Minibinder substitutions against a Gemmatimonadaceae Cu-Zn superoxide dismutase

Target sequence: MQYIWRAAVALTLVGCSSAKGRSEGGMEAVERGRADVMDASGRAVGNVILLRTPHGTLLTADLTNLPAGTHAMHIHSVGKCESDFESAGEHYNPGSKSHGYKNPGGRHAGDLPNIHVRSEGNARIDLLIDDLQMQAGDAALFGGDGSSIVIHAFADDYATDPAGGSGGRIACGVVRR

Starting binder sequence: QYVYLTLEEIDAYLAELDELKDVPDILVKAAREFLRKMKKAGGKKPMNRVNVEQLRRVIEEAREAKAAQ

A model of the two together, with the target as the first chain:
Amino acid sequence: MQYIWRAAVALTLVGCSSAKGRSEGGMEAVERGRADVMDASGRAVGNVILLRTPHGTLLTADLTNLPAGTHAMHIHSVGKCESDFESAGEHYNPGSKSHGYKNPGGRHAGDLPNIHVRSEGNARIDLLIDDLQMQAGDAALFGGDGSSIVIHAFADDYATDPAGGSGGRIACGVVRR
Amino acid sequence: QYVYLTLEEIDAYLAELDELKDVPDILVKAAREFLRKMKKAGGKKPMNRVNVEQLRRVIEEAREAKAAQ
């Protein structure tokens, strides 16, 4: 047995301290978020993963048991999925913007592209959101009121306040760290 | 890109959906609520063409489900 050759030359003592100065503006960086999405009957719809990257937030979703067609999906400003999902509040909007990618006064930070559900009820989404910050703190995505993912019955028109004309809320999941 | 529904057209869609209210379909329920809100707002209302097509598909699929019971 030759364990004498495993001399621990890891004397590097230094350098390590300086690698920790990341979250300084009073807001903590958050590396990952997850929402387990359910419909109003409590049936599992799937998951949404949010990952912090150097280029913004990478959202990935693997969804099932949804009606076929085009649906709006948004981030809402309250981490509660009760009362036919009205408890989720309005779109996450710390910048006090109008709704929609096409609105000159837009967009809510929680406004996202529509999802497209196949005839089998499935959707797979990969989406880079270059202006969504993965942070904890008062007005942050992981702030005091939390946040949730909400899927709507109809498509977002990307322009009409307050929700793109997307209709009722058919699925919801609380975003957790 | 928008379709402007008159109150008469909204009422016609609501009548079709009311015939389907017993079909266990979350989109039937959501479509009825959506159109009732548009009717309450009054006047001529724009609806995204994609959503008009989805509304028609919801009705067709619910009729097929009802016929298969």

The target is a Cu-Zn superoxide dismutase, or possibly one domain of it, from a Gemmatimonadaceae bacterium. The site is mostly loop: target residues Pro67 to His71, Ala153 to Thr160 and those around Gly165, beside a strand carrying Ile170. The 69-residue binder meets it with helices 2 and 3 and two loops.

All structures here are computed, and every statement about binding rests on a prediction, not a measurement. Each trial makes substitutions in the incumbent, the best binder so far, and is compared with it.

Trial 1. Y2L+N51Y. The binder's Tyr2, in a loop, hydrogen-bonds to and packs on target Asp157. Its Asn51, in helix 3, lies against target Phe154 and Ala155 and hydrogen-bonds to the backbone of Ala155 and Gly165. Predicted affinity falls, and the variant has no reliable pose. Leucine cannot make the side-chain hydrogen bond and tyrosine may be too long for the backbone contacts, so either could be responsible.

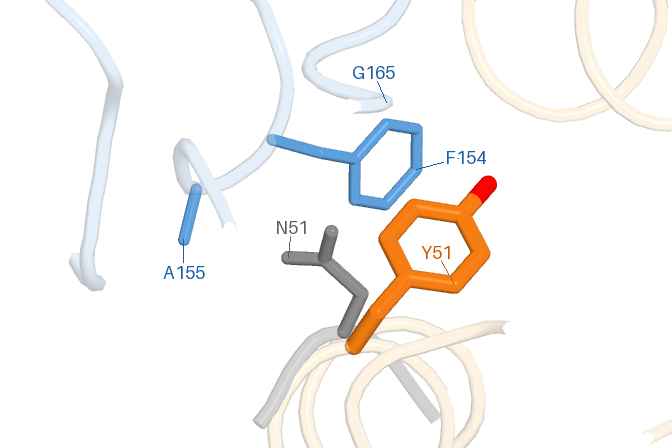
N51Y, overlaid on the earlier design's pose, with the old side chain gray, the new one orange and target Phe154, Ala155 and Gly165 blue. Only one of the repeated predictions is pictured each time, with dashes for its possible hydrogen bonds; the text counts only contacts that most of the models share.

Trial 2. L27P+V50A. Binder Leu27, in helix 2, rests on target Pro67, His71 and Ala153, while Val50, in helix 3, grazes target Thr70 and Ala155. Computed binding goes down sharply, and the binder cannot be placed with confidence. Proline probably strains the helix and gives up leucine's packing, though V50A may contribute.

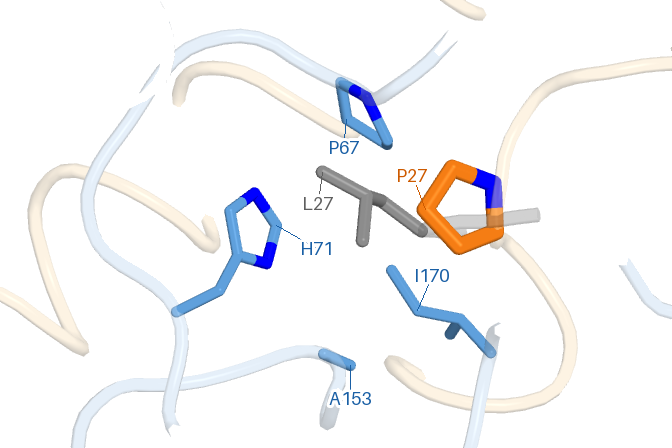
L27P with target Pro67, His71, Ala153 and Ile170.

Trial 3. L27A+Q54R. Along with Leu27, this replaces binder Gln54 in helix 3, which hydrogen-bonds to the backbone of target Thr70 and Ala153 and touches Phe154. The variant is a far poorer predicted binder, with no dependable pose. Alanine may leave a gap, or arginine may fit badly against the target backbone.

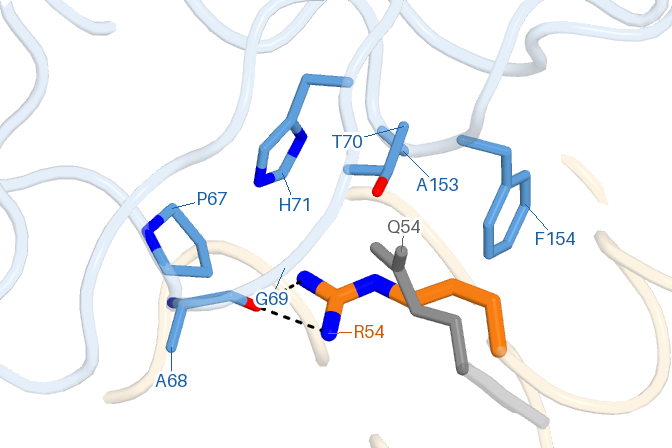
Q54R with target Thr70, Ala153, Phe154 and nearby residues.

Trial 4. N48L. The binder's loop residue Asn48 sits against target Asp157. Predicted binding is greatly reduced, and no convincing pose emerges. A hydrophobic side chain plausibly suits the neighboring carboxylate less than an amide does, or the loop may need asparagine to keep its shape.

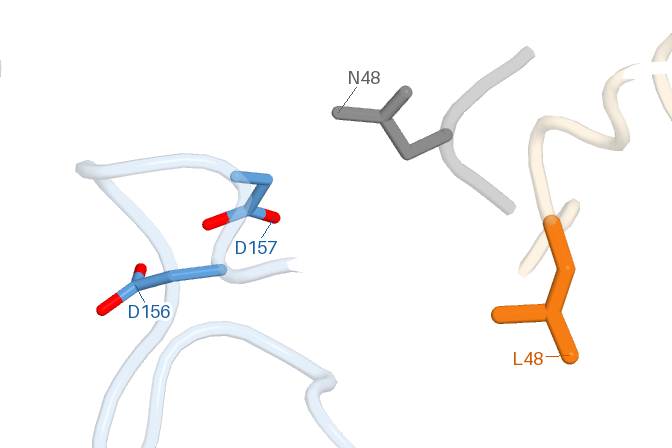
N48L, overlaid on the earlier design's pose, with target Asp156 and Asp157.

Trial 5. L27F+A30L. Both substitutions enlarge helix 2 side chains: Leu27, on the target's Pro67 patch, and Ala30, which only brushes target Ala153 and Phe154. Predicted affinity falls steeply and the pose is uncertain. One or both new shapes may fit poorly.

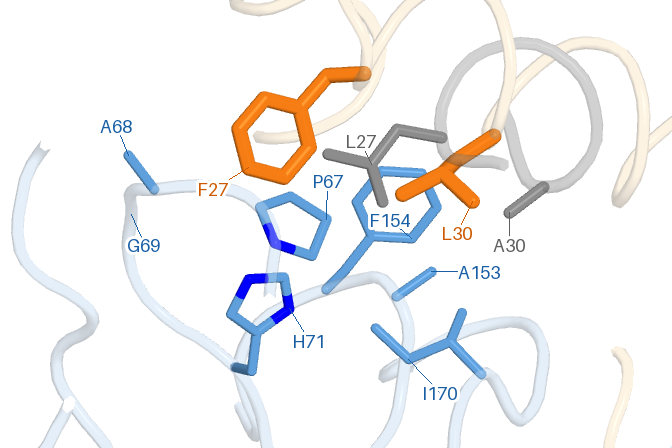
L27F+A30L with target Pro67, His71, Ala153, Phe154 and Ile170.

Trial 6. Q1W+Q54S. Binder Gln1 has no lasting contact with the target, whereas Gln54 reaches the backbone of target Thr70 and Ala153. Computed binding goes down, without a trustworthy pose. Serine is probably too short for those hydrogen bonds, although an effect of the tryptophan cannot be excluded.

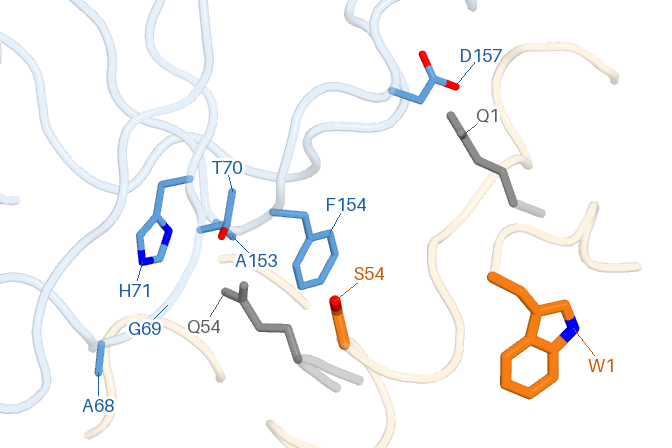
Q1W+Q54S with target Thr70, Ala153, Phe154 and Asp157.

Trial 7. Y2S+A30H. Binder Tyr2 is hydrogen-bonded to target Asp157, and Ala30 lies just within reach of target Ala153 and Phe154. Predicted binding is improved, and this variant becomes the incumbent. His30 packs on target Ala153, Gly168 and Ile170, while Ser2 makes no steady contact and binder Ile26 loses its packing on Ile170. The ring seems to fill space that alanine leaves empty, but this trial alone cannot divide the credit.

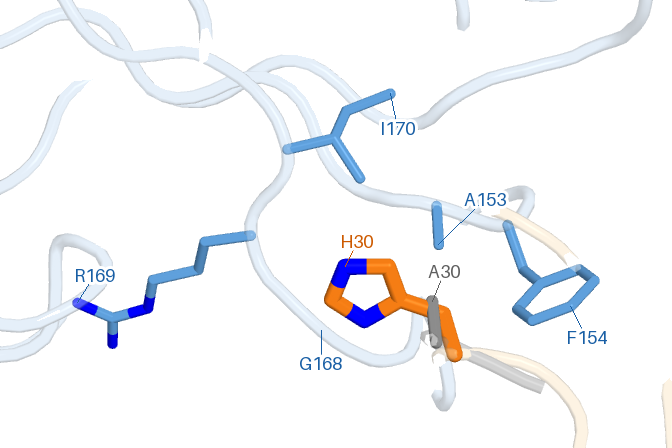
A30H with target Ala153, Phe154, Gly168, Arg169 and Ile170.

Trial 8. Q54L+R57I. In helix 3, Gln54 faces the target backbone near Thr70, and Arg57 skims target Gly69. The result is a much poorer predicted binder that has no reliable placement. Two hydrophobic side chains may be ill suited to the polar backbone of this loop.

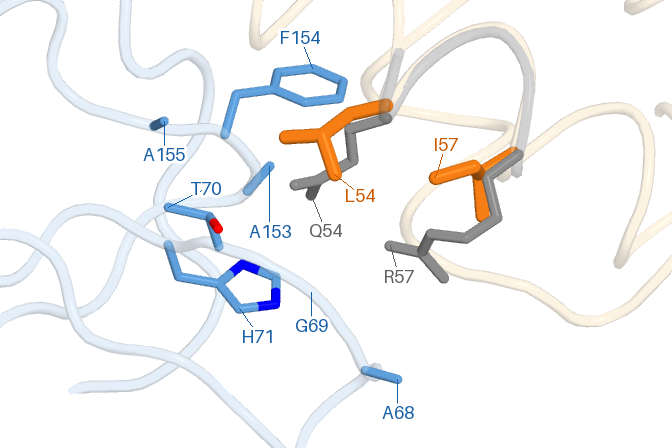
Q54L+R57I with target Gly69, Thr70, Ala153 and Phe154.

Trial 9. R57N. Binder Arg57, with its marginal contact to target Gly69, is now changed alone. Predicted affinity falls. Asn57 has no steady contact with the target. Arginine's reach or charge may matter, but so faint a contact does not explain the loss well.

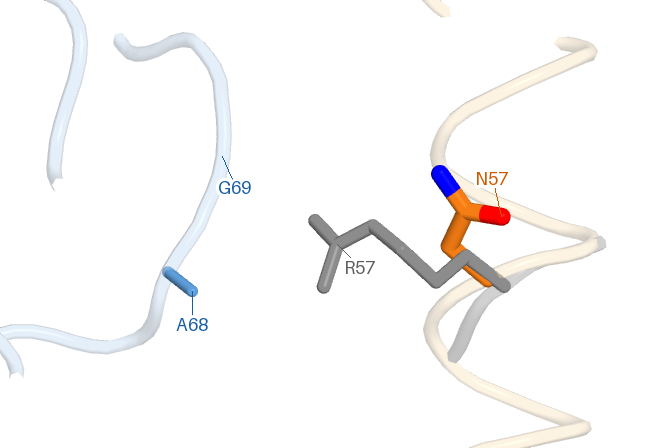
R57N with target Ala68 and Gly69.

Trial 10. L27H+R57F. Binder Leu27 packs on target Pro67 and Ala153, and Arg57 is at the edge of target Gly69. Predicted binding is strongly reduced, leaving the pose unresolved. Histidine may be too polar or too flat to stand in for leucine, and losing Arg57 is already costly alone.

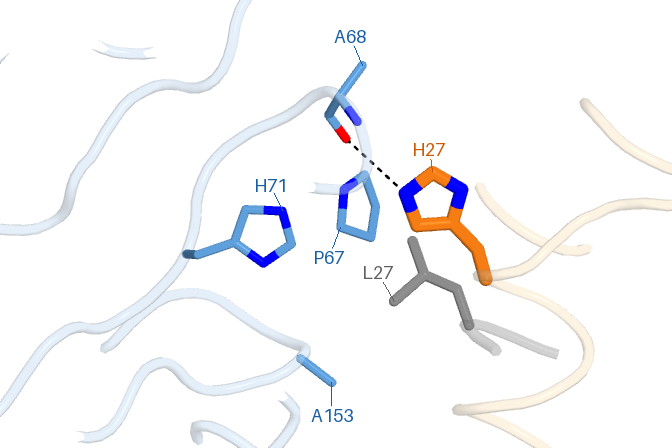
L27H with target Pro67, Ala68, His71 and Ala153.

Trial 11. N51D. Binder Asn51 lies on target Phe154 and Ala155 and hydrogen-bonds to the Ala155 backbone. Computed binding goes down. Asp51 makes no steady contact, and binder Asn48 and Val50 lose their packing on target Asp157 and Thr70. New contacts, from binder Ser2 to Asp157 and from Gln54 to the Ala155 backbone, do not compensate. Aspartate keeps the size but lacks the amide's hydrogen-bond donor, and the target's nearby aspartates may repel it.

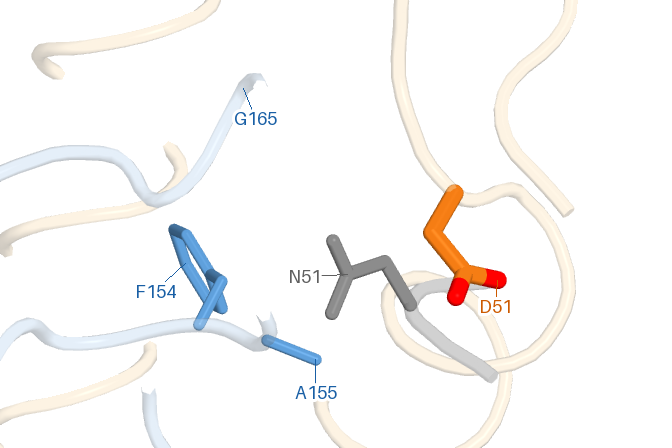
N51D with target Phe154, Ala155 and Gly165.

Trial 12. H30V+R57I. Binder His30 covers target Ala153, Gly168 and Ile170, while Arg57 grazes Gly69. Predicted affinity falls a long way, and no dependable pose remains. Valine probably cannot span the ring's surface, though the loss of Arg57 confounds this reading.

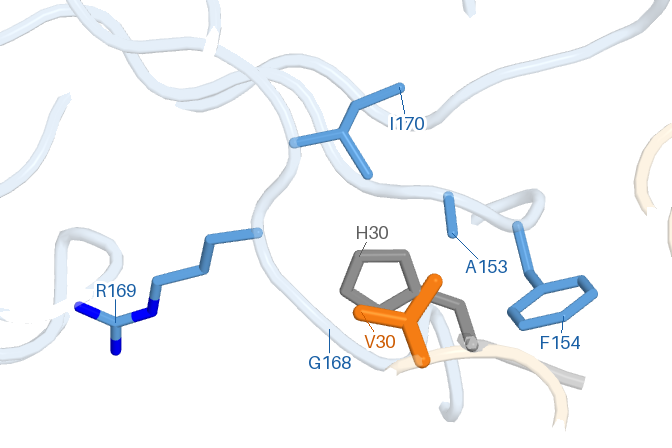
H30V with target Ala153, Gly168, Ile170 and nearby residues.

Trial 13. A31Y. Binder Ala31, in helix 2, makes only glancing contact with target Phe154. The variant is a better predicted binder and takes over as incumbent. Tyr31 packs on Phe154, and so now does His30, while binder Val50 and Gln54 lose their packing on target Thr70 and Phe154 respectively. Enclosing the target's phenyl ring with aromatic side chains likely accounts for the gain.

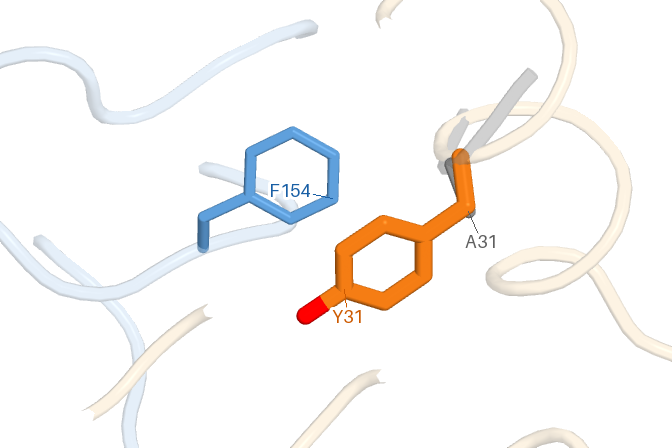
A31Y with target Phe154.

Trial 14. I26E+F34L. In helix 2, Ile26 lightly touches target Pro67 and Ile170, and Phe34 rests on target Phe154. Computed binding goes down markedly, with no credible pose. A charge beside nonpolar residues, the loss of an aromatic partner for Phe154, or both could explain it.

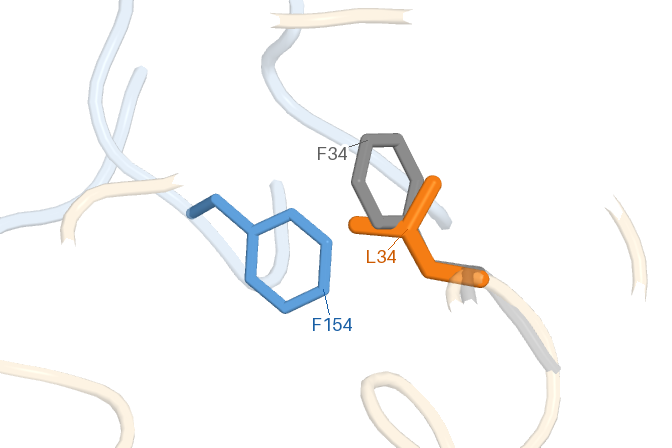
F34L, overlaid on the earlier design's pose, with target Phe154.

Trial 15. N51M+R57Q. Binder Asn51 packs on target Phe154 and Ala155 and bonds to the latter's backbone, while Arg57 brushes target Ala68 and Gly69. Predicted binding is much reduced. Met51 keeps only the Phe154 contact, and Gln57 has no steady partner. Binder Ile26 gains target Pro67, but Asn48 and Gln54 lose their packing on Asp157 and Thr70. The missing backbone hydrogen bond is a likely cause, shared with the loss of arginine.

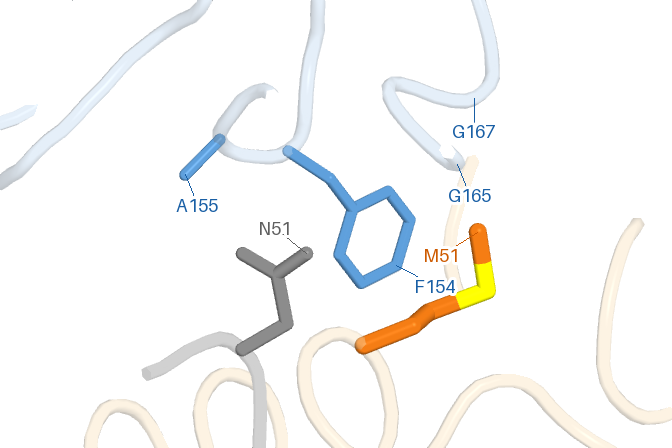
N51M with target Phe154, Ala155, Gly165 and Gly167.

Trial 16. S2Y. Binder Ser2 has no lasting target contact, and this substitution restores the starting residue. Predicted affinity rises, making this the new incumbent. Tyr2 again hydrogen-bonds to and packs on target Asp157. Binder Val50 gains packing on target Ala155, while Gln54 lets go of Thr70. Tyrosine's length probably brings its hydroxyl within reach of Asp157, which suggests that trial 7 gains in spite of Y2S.

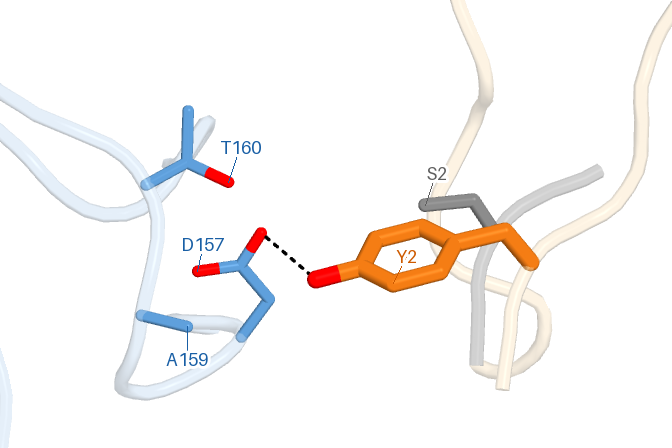
S2Y with target Asp157, Ala159 and Thr160.

Trial 17. H30A. Binder His30, which packs on target Ala153, Phe154, Gly168 and Ile170, reverts to alanine. Computed binding goes down heavily, and the pose is no longer reliable. This isolates the histidine's contribution, most likely the surface its ring covers.

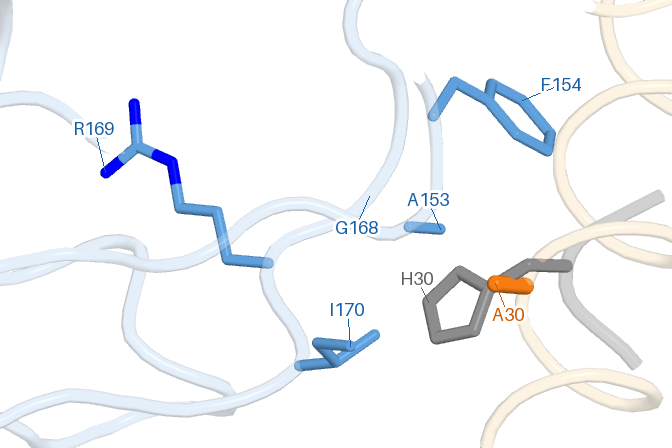
H30A with target Ala153, Phe154, Gly168, Arg169 and Ile170.

Trial 18. Y31V+N48R. Binder Tyr31 lies on target Phe154, and Asn48 on target Asp157. This is a far poorer predicted binder. Val31 and Arg48 keep the same partners, but the arginine forms no salt bridge there. Binder Tyr2 loses Asp157 and Leu27 loses target His71, while Lys29 gains a salt bridge to target Asp84 and Gln54 a hydrogen bond to the Ala153 backbone. Arginine may displace Tyr2, and valine likely covers less of Phe154.

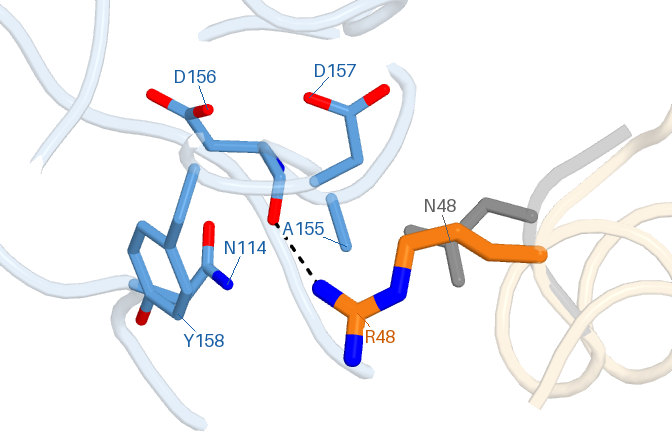
N48R with target Ala155, Asp156, Asp157 and Tyr158.

The best design overall is the incumbent from trial 16, which differs from the start by A30H+A31Y. It is a much better predicted binder than the start, and its interface is modelled with confidence.

Final binder sequence: QYVYLTLEEIDAYLAELDELKDVPDILVKHYREFLRKMKKAGGKKPMNRVNVEQLRRVIEEAREAKAAQ

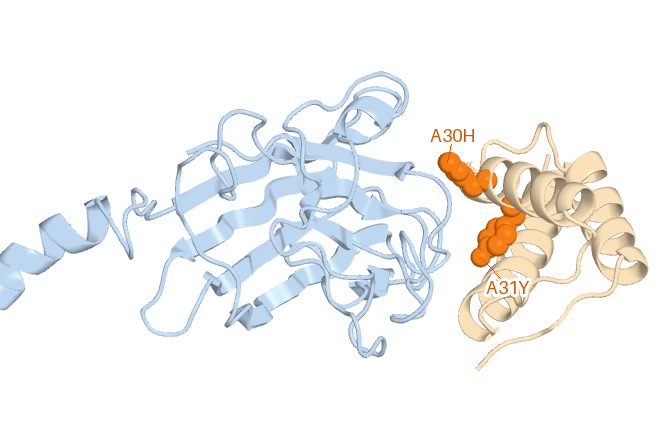
The final complex, with the target pale blue, the binder pale orange and the side chains that differ from the start as orange spheres.

Against this target, the predictions favor ring side chains on helix 2 around target Phe154. Binder His30 spans from that residue to Ala153, Gly168 and Ile170, with Tyr31 and Phe34 also on Phe154. Beside them, Leu27 supplies a medium-sized aliphatic side chain for target Pro67, His71 and Ala153. The evidence for Leu27 and Phe34 comes from contacts and paired substitutions only.

Around target Ala155 and Asp157, the predictions favor neutral polar groups: binder Tyr2 to hydrogen-bond to Asp157, Asn48 to pack beside it, and Asn51 to bond to the Ala155 backbone, where Val50 adds packing. They also favor keeping Arg57 and, less certainly, Gln54, although neither has a firm contact in the final model. They disfavor shrinking binder positions 2, 30 or 31, leucine at 48 and a negative charge at 51.